Sequence variants of a minibinder against a Rhodobacterales DUF2268 protein

The starting design is a 65-residue minibinder that rests two helices, a short strand and their connecting loops against a DUF2268 domain-containing protein from Rhodobacterales. All structures and binding outcomes described here are computed, not measured.

Target sequence: MEALVEALMQWIGDHSDLKVANLTPPEIVMMSPEELTREFYSDAPDLLPEDGVDDRVNALYAASDGQVGTIYLLAPEAVPDAKYYDDPMENPFFREVLLHELVHHVQWQTKLNESWACPREGEKQAYILGGRYLHAVGATDPLPNRMFWAHMYSLC

Starting design: MDFNTKGVDLEELDAVEKEFVEFMDKFQAEVAPRYYGHFADPADILPPDLKARVEKILRTEEANQ

The binder's strand, around residues 36 to 39, pairs with a target strand at Asn58, Ala59 and Tyr61. Its first helix spans the target from Met152 and Leu155, past Arg120, to Phe40, while its second meets target Phe148 and Trp149. Each variant carries one mutation and is compared with the template, meaning the best design so far. A mutation is carried forward only when its variant becomes the template.

With glutamine in place of Glu30, predicted binding would probably be unchanged. Either side chain reaches from the first helix to target Leu47, which suggests that the charge matters little.

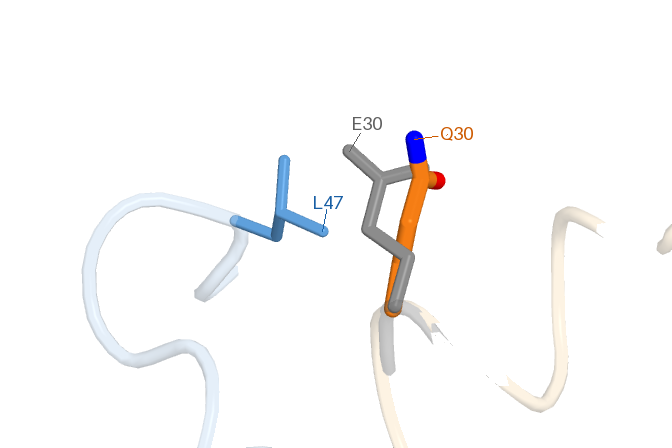
Glutamine (orange) in place of binder Glu30 (gray), with target Leu47 (blue). Throughout, dashed lines are the polar contacts of just the one model drawn; a bond that most other predictions lack is treated as absent in the text.

Binding is evaluated for glutamine in place of Ala40, which is predicted neither to help nor to hurt. This loop position loses its backbone hydrogen bond to target Arg56, and glutamine only grazes that residue and target Asn58. Elsewhere, binder Met1 meets target His151.

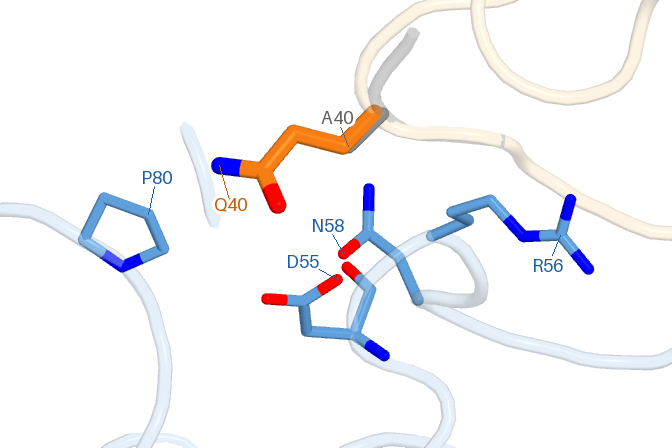
Glutamine in place of binder Ala40, with target Asp55, Arg56, Asn58 and Pro80.

Asparagine in place of Asp2 is likely a wash for modelled binding. Near the binder's amino terminus, aspartate only brushes target Met147, whereas asparagine hydrogen-bonds to target Lys124. A bond from a potentially mobile chain end may be worth little.

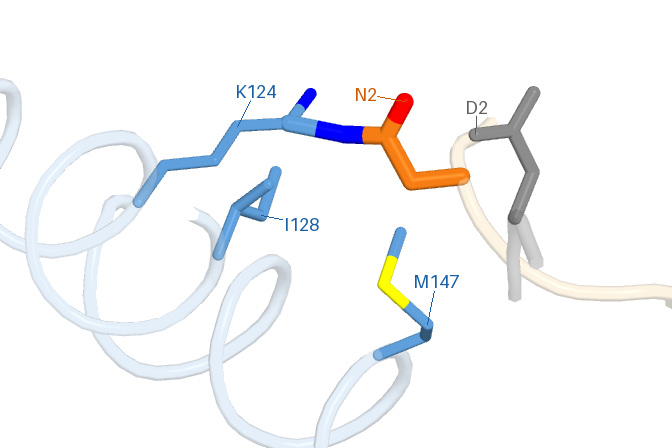
Asparagine in place of binder Asp2, with target Lys124, Ile128 and Met147.

If tryptophan stood in place of Met24, binding would be expected to stay about the same. Both first-helix residues lie against target Arg120 and Tyr153. Binder Glu61 gains a hydrogen bond to target Asn145, but binder Gln28 and Phe39 lose touch with target Arg120 and Tyr153, respectively, so the larger ring may simply trade contacts.

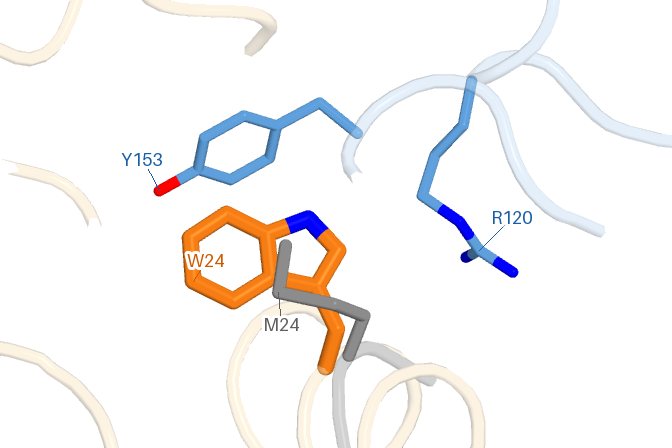
Tryptophan in place of binder Met24, with target Arg120 and Tyr153.

Isoleucine in place of Val31, when evaluated, neither raises nor lowers predicted binding. At the end of the first helix, it keeps valine's contacts with target Phe40 and Tyr41 and also reaches Leu47. Valine apparently covers this hydrophobic patch well enough.

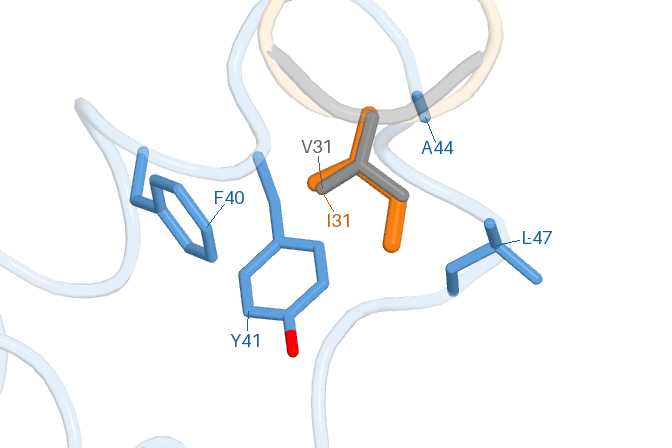
Isoleucine in place of binder Val31, with target Phe40, Tyr41 and Leu47.

Tryptophan in place of Tyr36 is likely neutral for computed binding. The strand keeps its backbone hydrogen bond to target Tyr61, and the ring still meets target Trp108 and Pro119. Its added reach to target His104 and Trp116 brings no evident benefit.

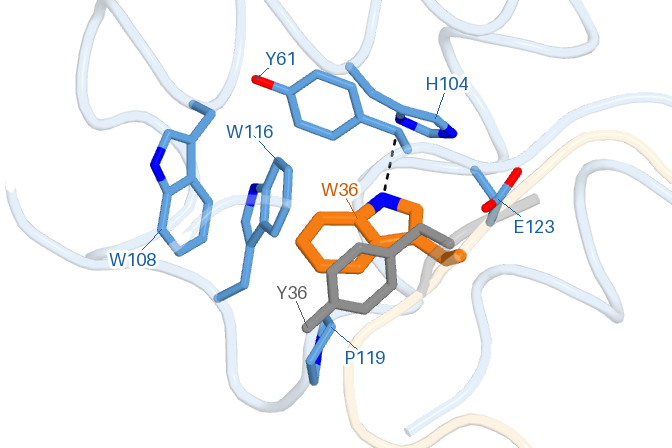
Tryptophan in place of binder Tyr36, with target Tyr61, His104, Trp108, Trp116 and Pro119.

With arginine in place of Tyr35, modelled binding would probably hold steady. In the loop before the strand, tyrosine hydrogen-bonds to target Glu39 and covers Leu60, Ala62 and Tyr72. Arginine stays on target Leu60 and forms salt bridges with Glu39 and Asp65, perhaps making up for the lost ring contacts.

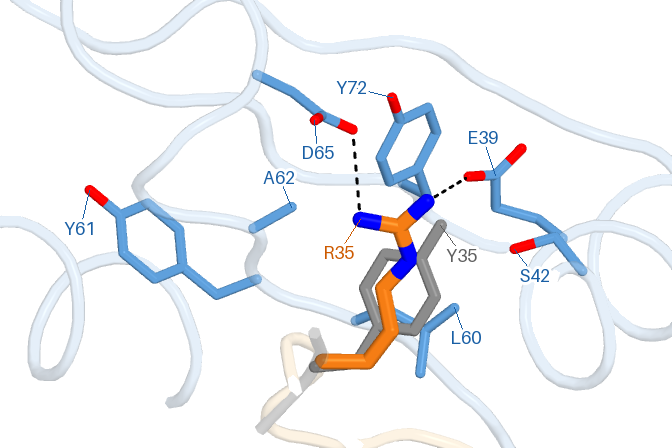
Arginine in place of binder Tyr35, with target Glu39, Leu60, Ala62, Asp65 and Tyr72.

Binding is evaluated for isoleucine in place of Gln28, which makes no clear difference to the prediction. Glutamine hydrogen-bonds from the first helix to target Arg120, while isoleucine finds no lasting partner. That bond seems dispensable, possibly because binder Asp25 already pairs with the same arginine.

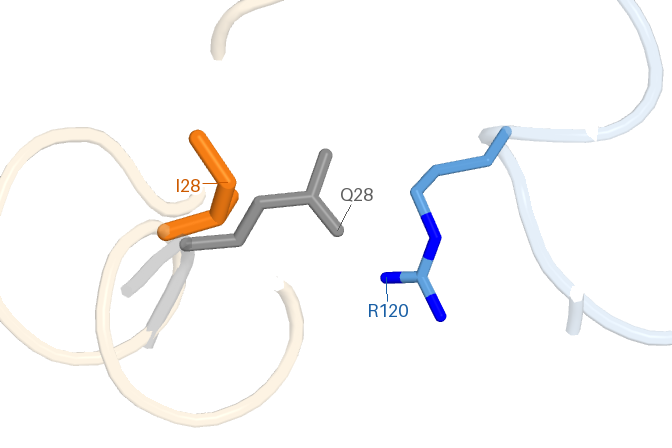
Isoleucine in place of binder Gln28, with target Arg120.

Phenylalanine in place of Tyr35 is predicted to be an even trade. Removing the hydroxyl ends the hydrogen bond to target Glu39, but the ring keeps its other contacts and adds target Phe40. The hydroxyl therefore appears optional.

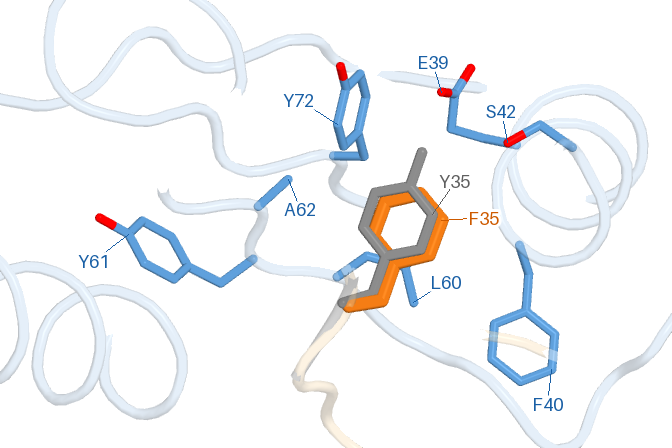
Phenylalanine in place of binder Tyr35, with target Glu39, Phe40, Leu60, Ala62 and Tyr72.

If valine stood in place of Ala43, computed binding would probably be unaffected. Both loop residues rest on target Trp149, and the extra methyl groups find no new partner.

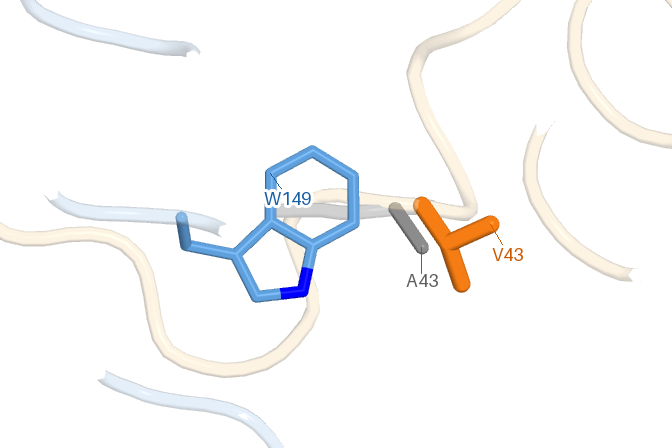
Valine in place of binder Ala43, with target Trp149.

Evaluation of tyrosine in place of Gln28 shows neither gain nor loss in predicted binding. The ring lies against target Arg120 without glutamine's hydrogen bond. Together with the isoleucine variant, this suggests a permissive position.

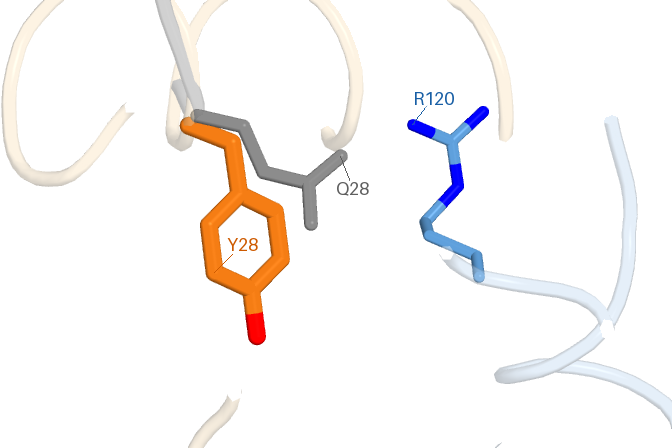
Tyrosine in place of binder Gln28, with target Arg120.

Glutamate in place of Pro42 is likely a wash for predicted binding. In the loop after the strand, proline touches target Leu143, Trp149 and Tyr153. Glutamate gives up the leucine but hydrogen-bonds to target Tyr127 and Tyr153, which may just repay the cost of placing a charge among aromatic rings. The starting design is still the template.

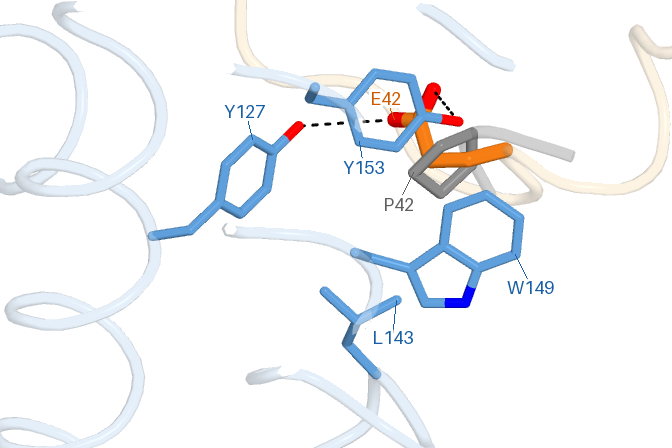
Glutamate in place of binder Pro42, with target Tyr127, Leu143, Trp149 and Tyr153.

With isoleucine in place of Glu61, predicted binding would probably be greatly improved. On the second helix, glutamate only skims target Asn145, whereas isoleucine settles against target Phe148, and binder Leu58 now also reaches target Trp149. Replacing a poorly engaged charge with a hydrophobic side chain plausibly seats the helix better on these rings, even though binder Phe39 loses contacts with target Tyr127 and Tyr153. This variant becomes the template.

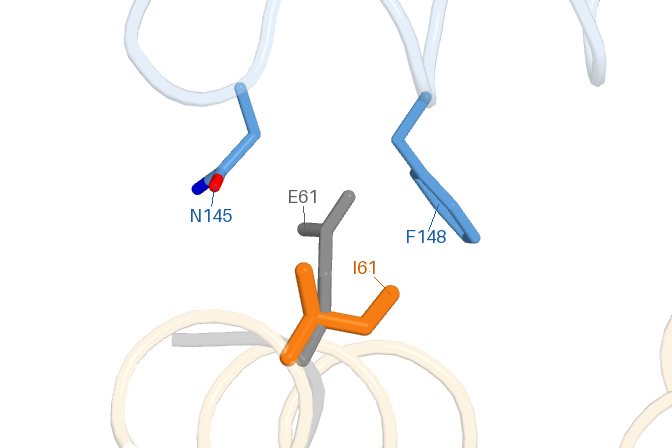
Isoleucine in place of binder Glu61, with target Asn145 and Phe148.

Binding is evaluated for aspartate in place of His38, which is predicted to perform about as well as the new template. The strand's backbone bonds to target Asn58 and Ala59 survive, as does contact with target His100. However, histidine's side-chain hydrogen bonds to target Asn58 and Glu96 disappear, and aspartate sits near the like charges of target Glu96 and Glu101. The contacts do not explain why this goes unpenalized.

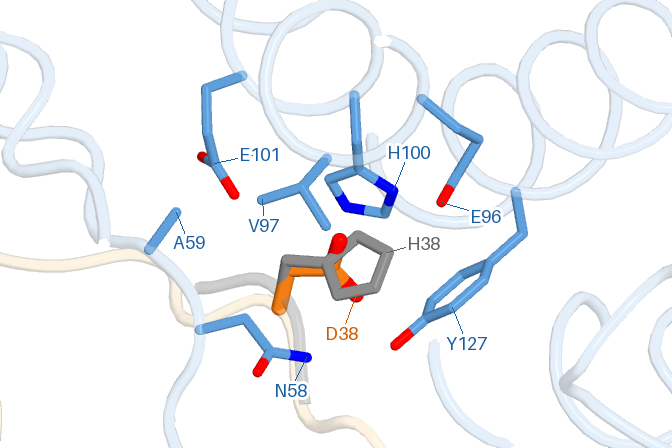
Aspartate in place of binder His38, with target Asn58, Ala59, Glu96, His100 and Glu101.

Leucine in place of Val31 is likely neutral for modelled binding. Like valine, it touches target Phe40 and Tyr41. Given the similar result with isoleucine, this patch seems indifferent to the exact aliphatic shape.

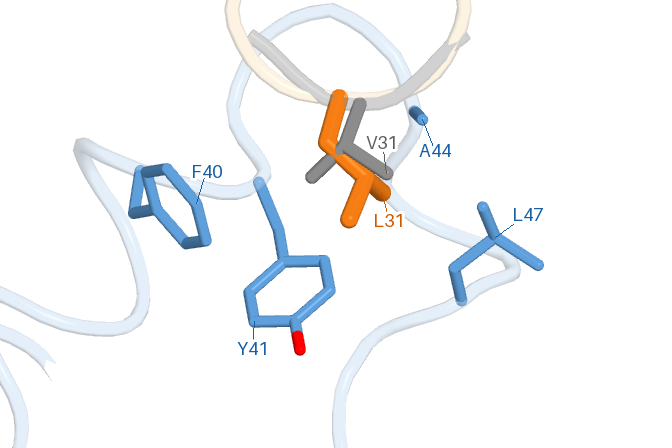
Leucine in place of binder Val31, with target Phe40, Tyr41 and Leu47.

If valine stood in place of Gly37, binding would be expected to improve greatly. Glycine, within the binder's strand, makes only glancing contacts, while valine nestles against target Phe40, Val57 and Leu60. It probably fills a hydrophobic gap, and its β-branched shape may also steady the strand. Binder Gln28 lets go of target Arg120, a contact that already seemed dispensable. This variant, which retains Ile61, becomes the template.

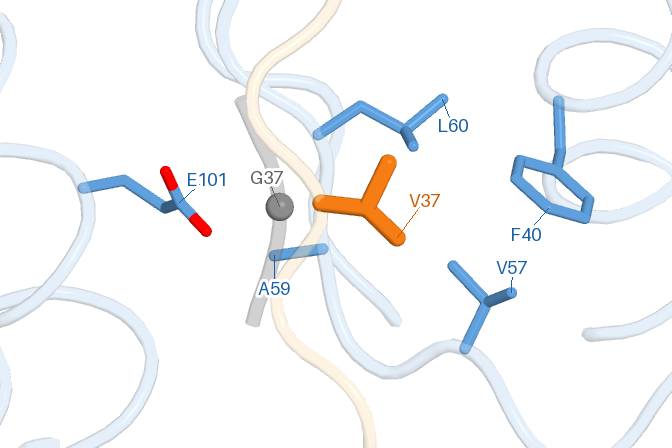
Valine in place of binder Gly37, with target Phe40, Val57 and Leu60.

Asparagine in place of Glu17, when evaluated, neither helps nor hurts predicted binding. From the first helix, glutamate hydrogen-bonds to target His151 and lies along Met152 and Leu155, whereas the shorter asparagine keeps only the leucine. A new contact between binder Val54 and target Met152 may partly compensate. The template is unchanged.

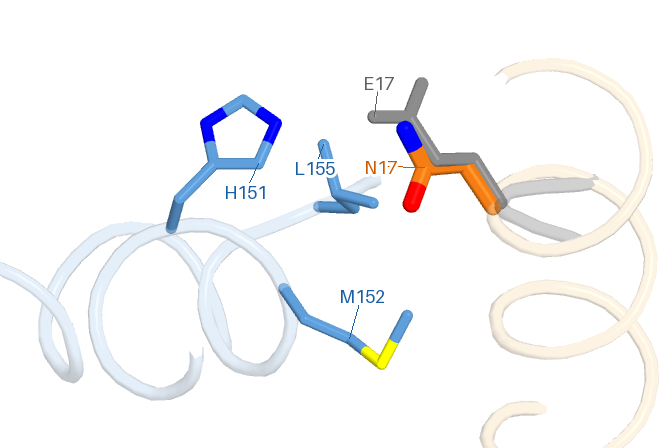
Asparagine in place of binder Glu17, with target His151, Met152 and Leu155.

The best design overall has valine in place of Gly37 and isoleucine in place of Glu61. It is predicted to bind far better than the starting design, and its interface is modelled with confidence.

Final design: MDFNTKGVDLEELDAVEKEFVEFMDKFQAEVAPRYYVHFADPADILPPDLKARVEKILRTIEANQ

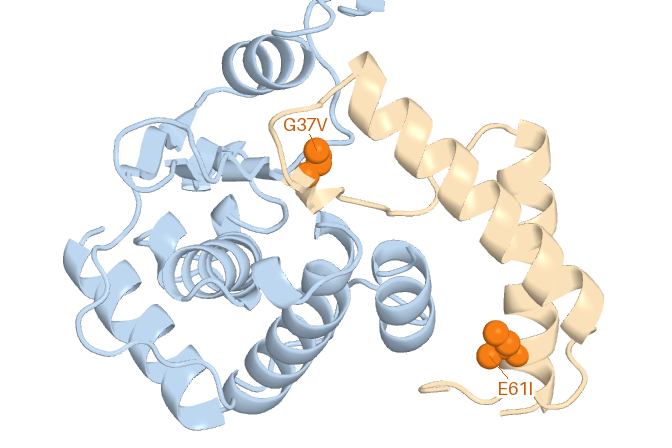
The final complex, with the target in pale blue, the binder in pale orange and the mutated binder side chains, Val37 and Ile61, as orange spheres.

The predictions favor hydrophobic side chains where the binder otherwise leaves nonpolar target surface poorly covered: valine at position 37 against target Phe40, Val57 and Leu60, and isoleucine at 61 against target Phe148. These build on backbone pairing through binder positions 36 and 38. The modelled interface also rests on hydrophobic residues that were not varied, including binder Phe20 on target Met152 and Tyr153, and binder Val54 and Leu58 on target Phe148 and Trp149.

Elsewhere on the binder, the predictions accept valine, isoleucine or leucine at 31, tyrosine or tryptophan at 36, and quite different chemistries at 28 and 35. They favor avoiding glycine at 37 and glutamate at 61, and they offer little reward for enlarging side chains already in contact or adding hydrogen bonds and salt bridges from the loops.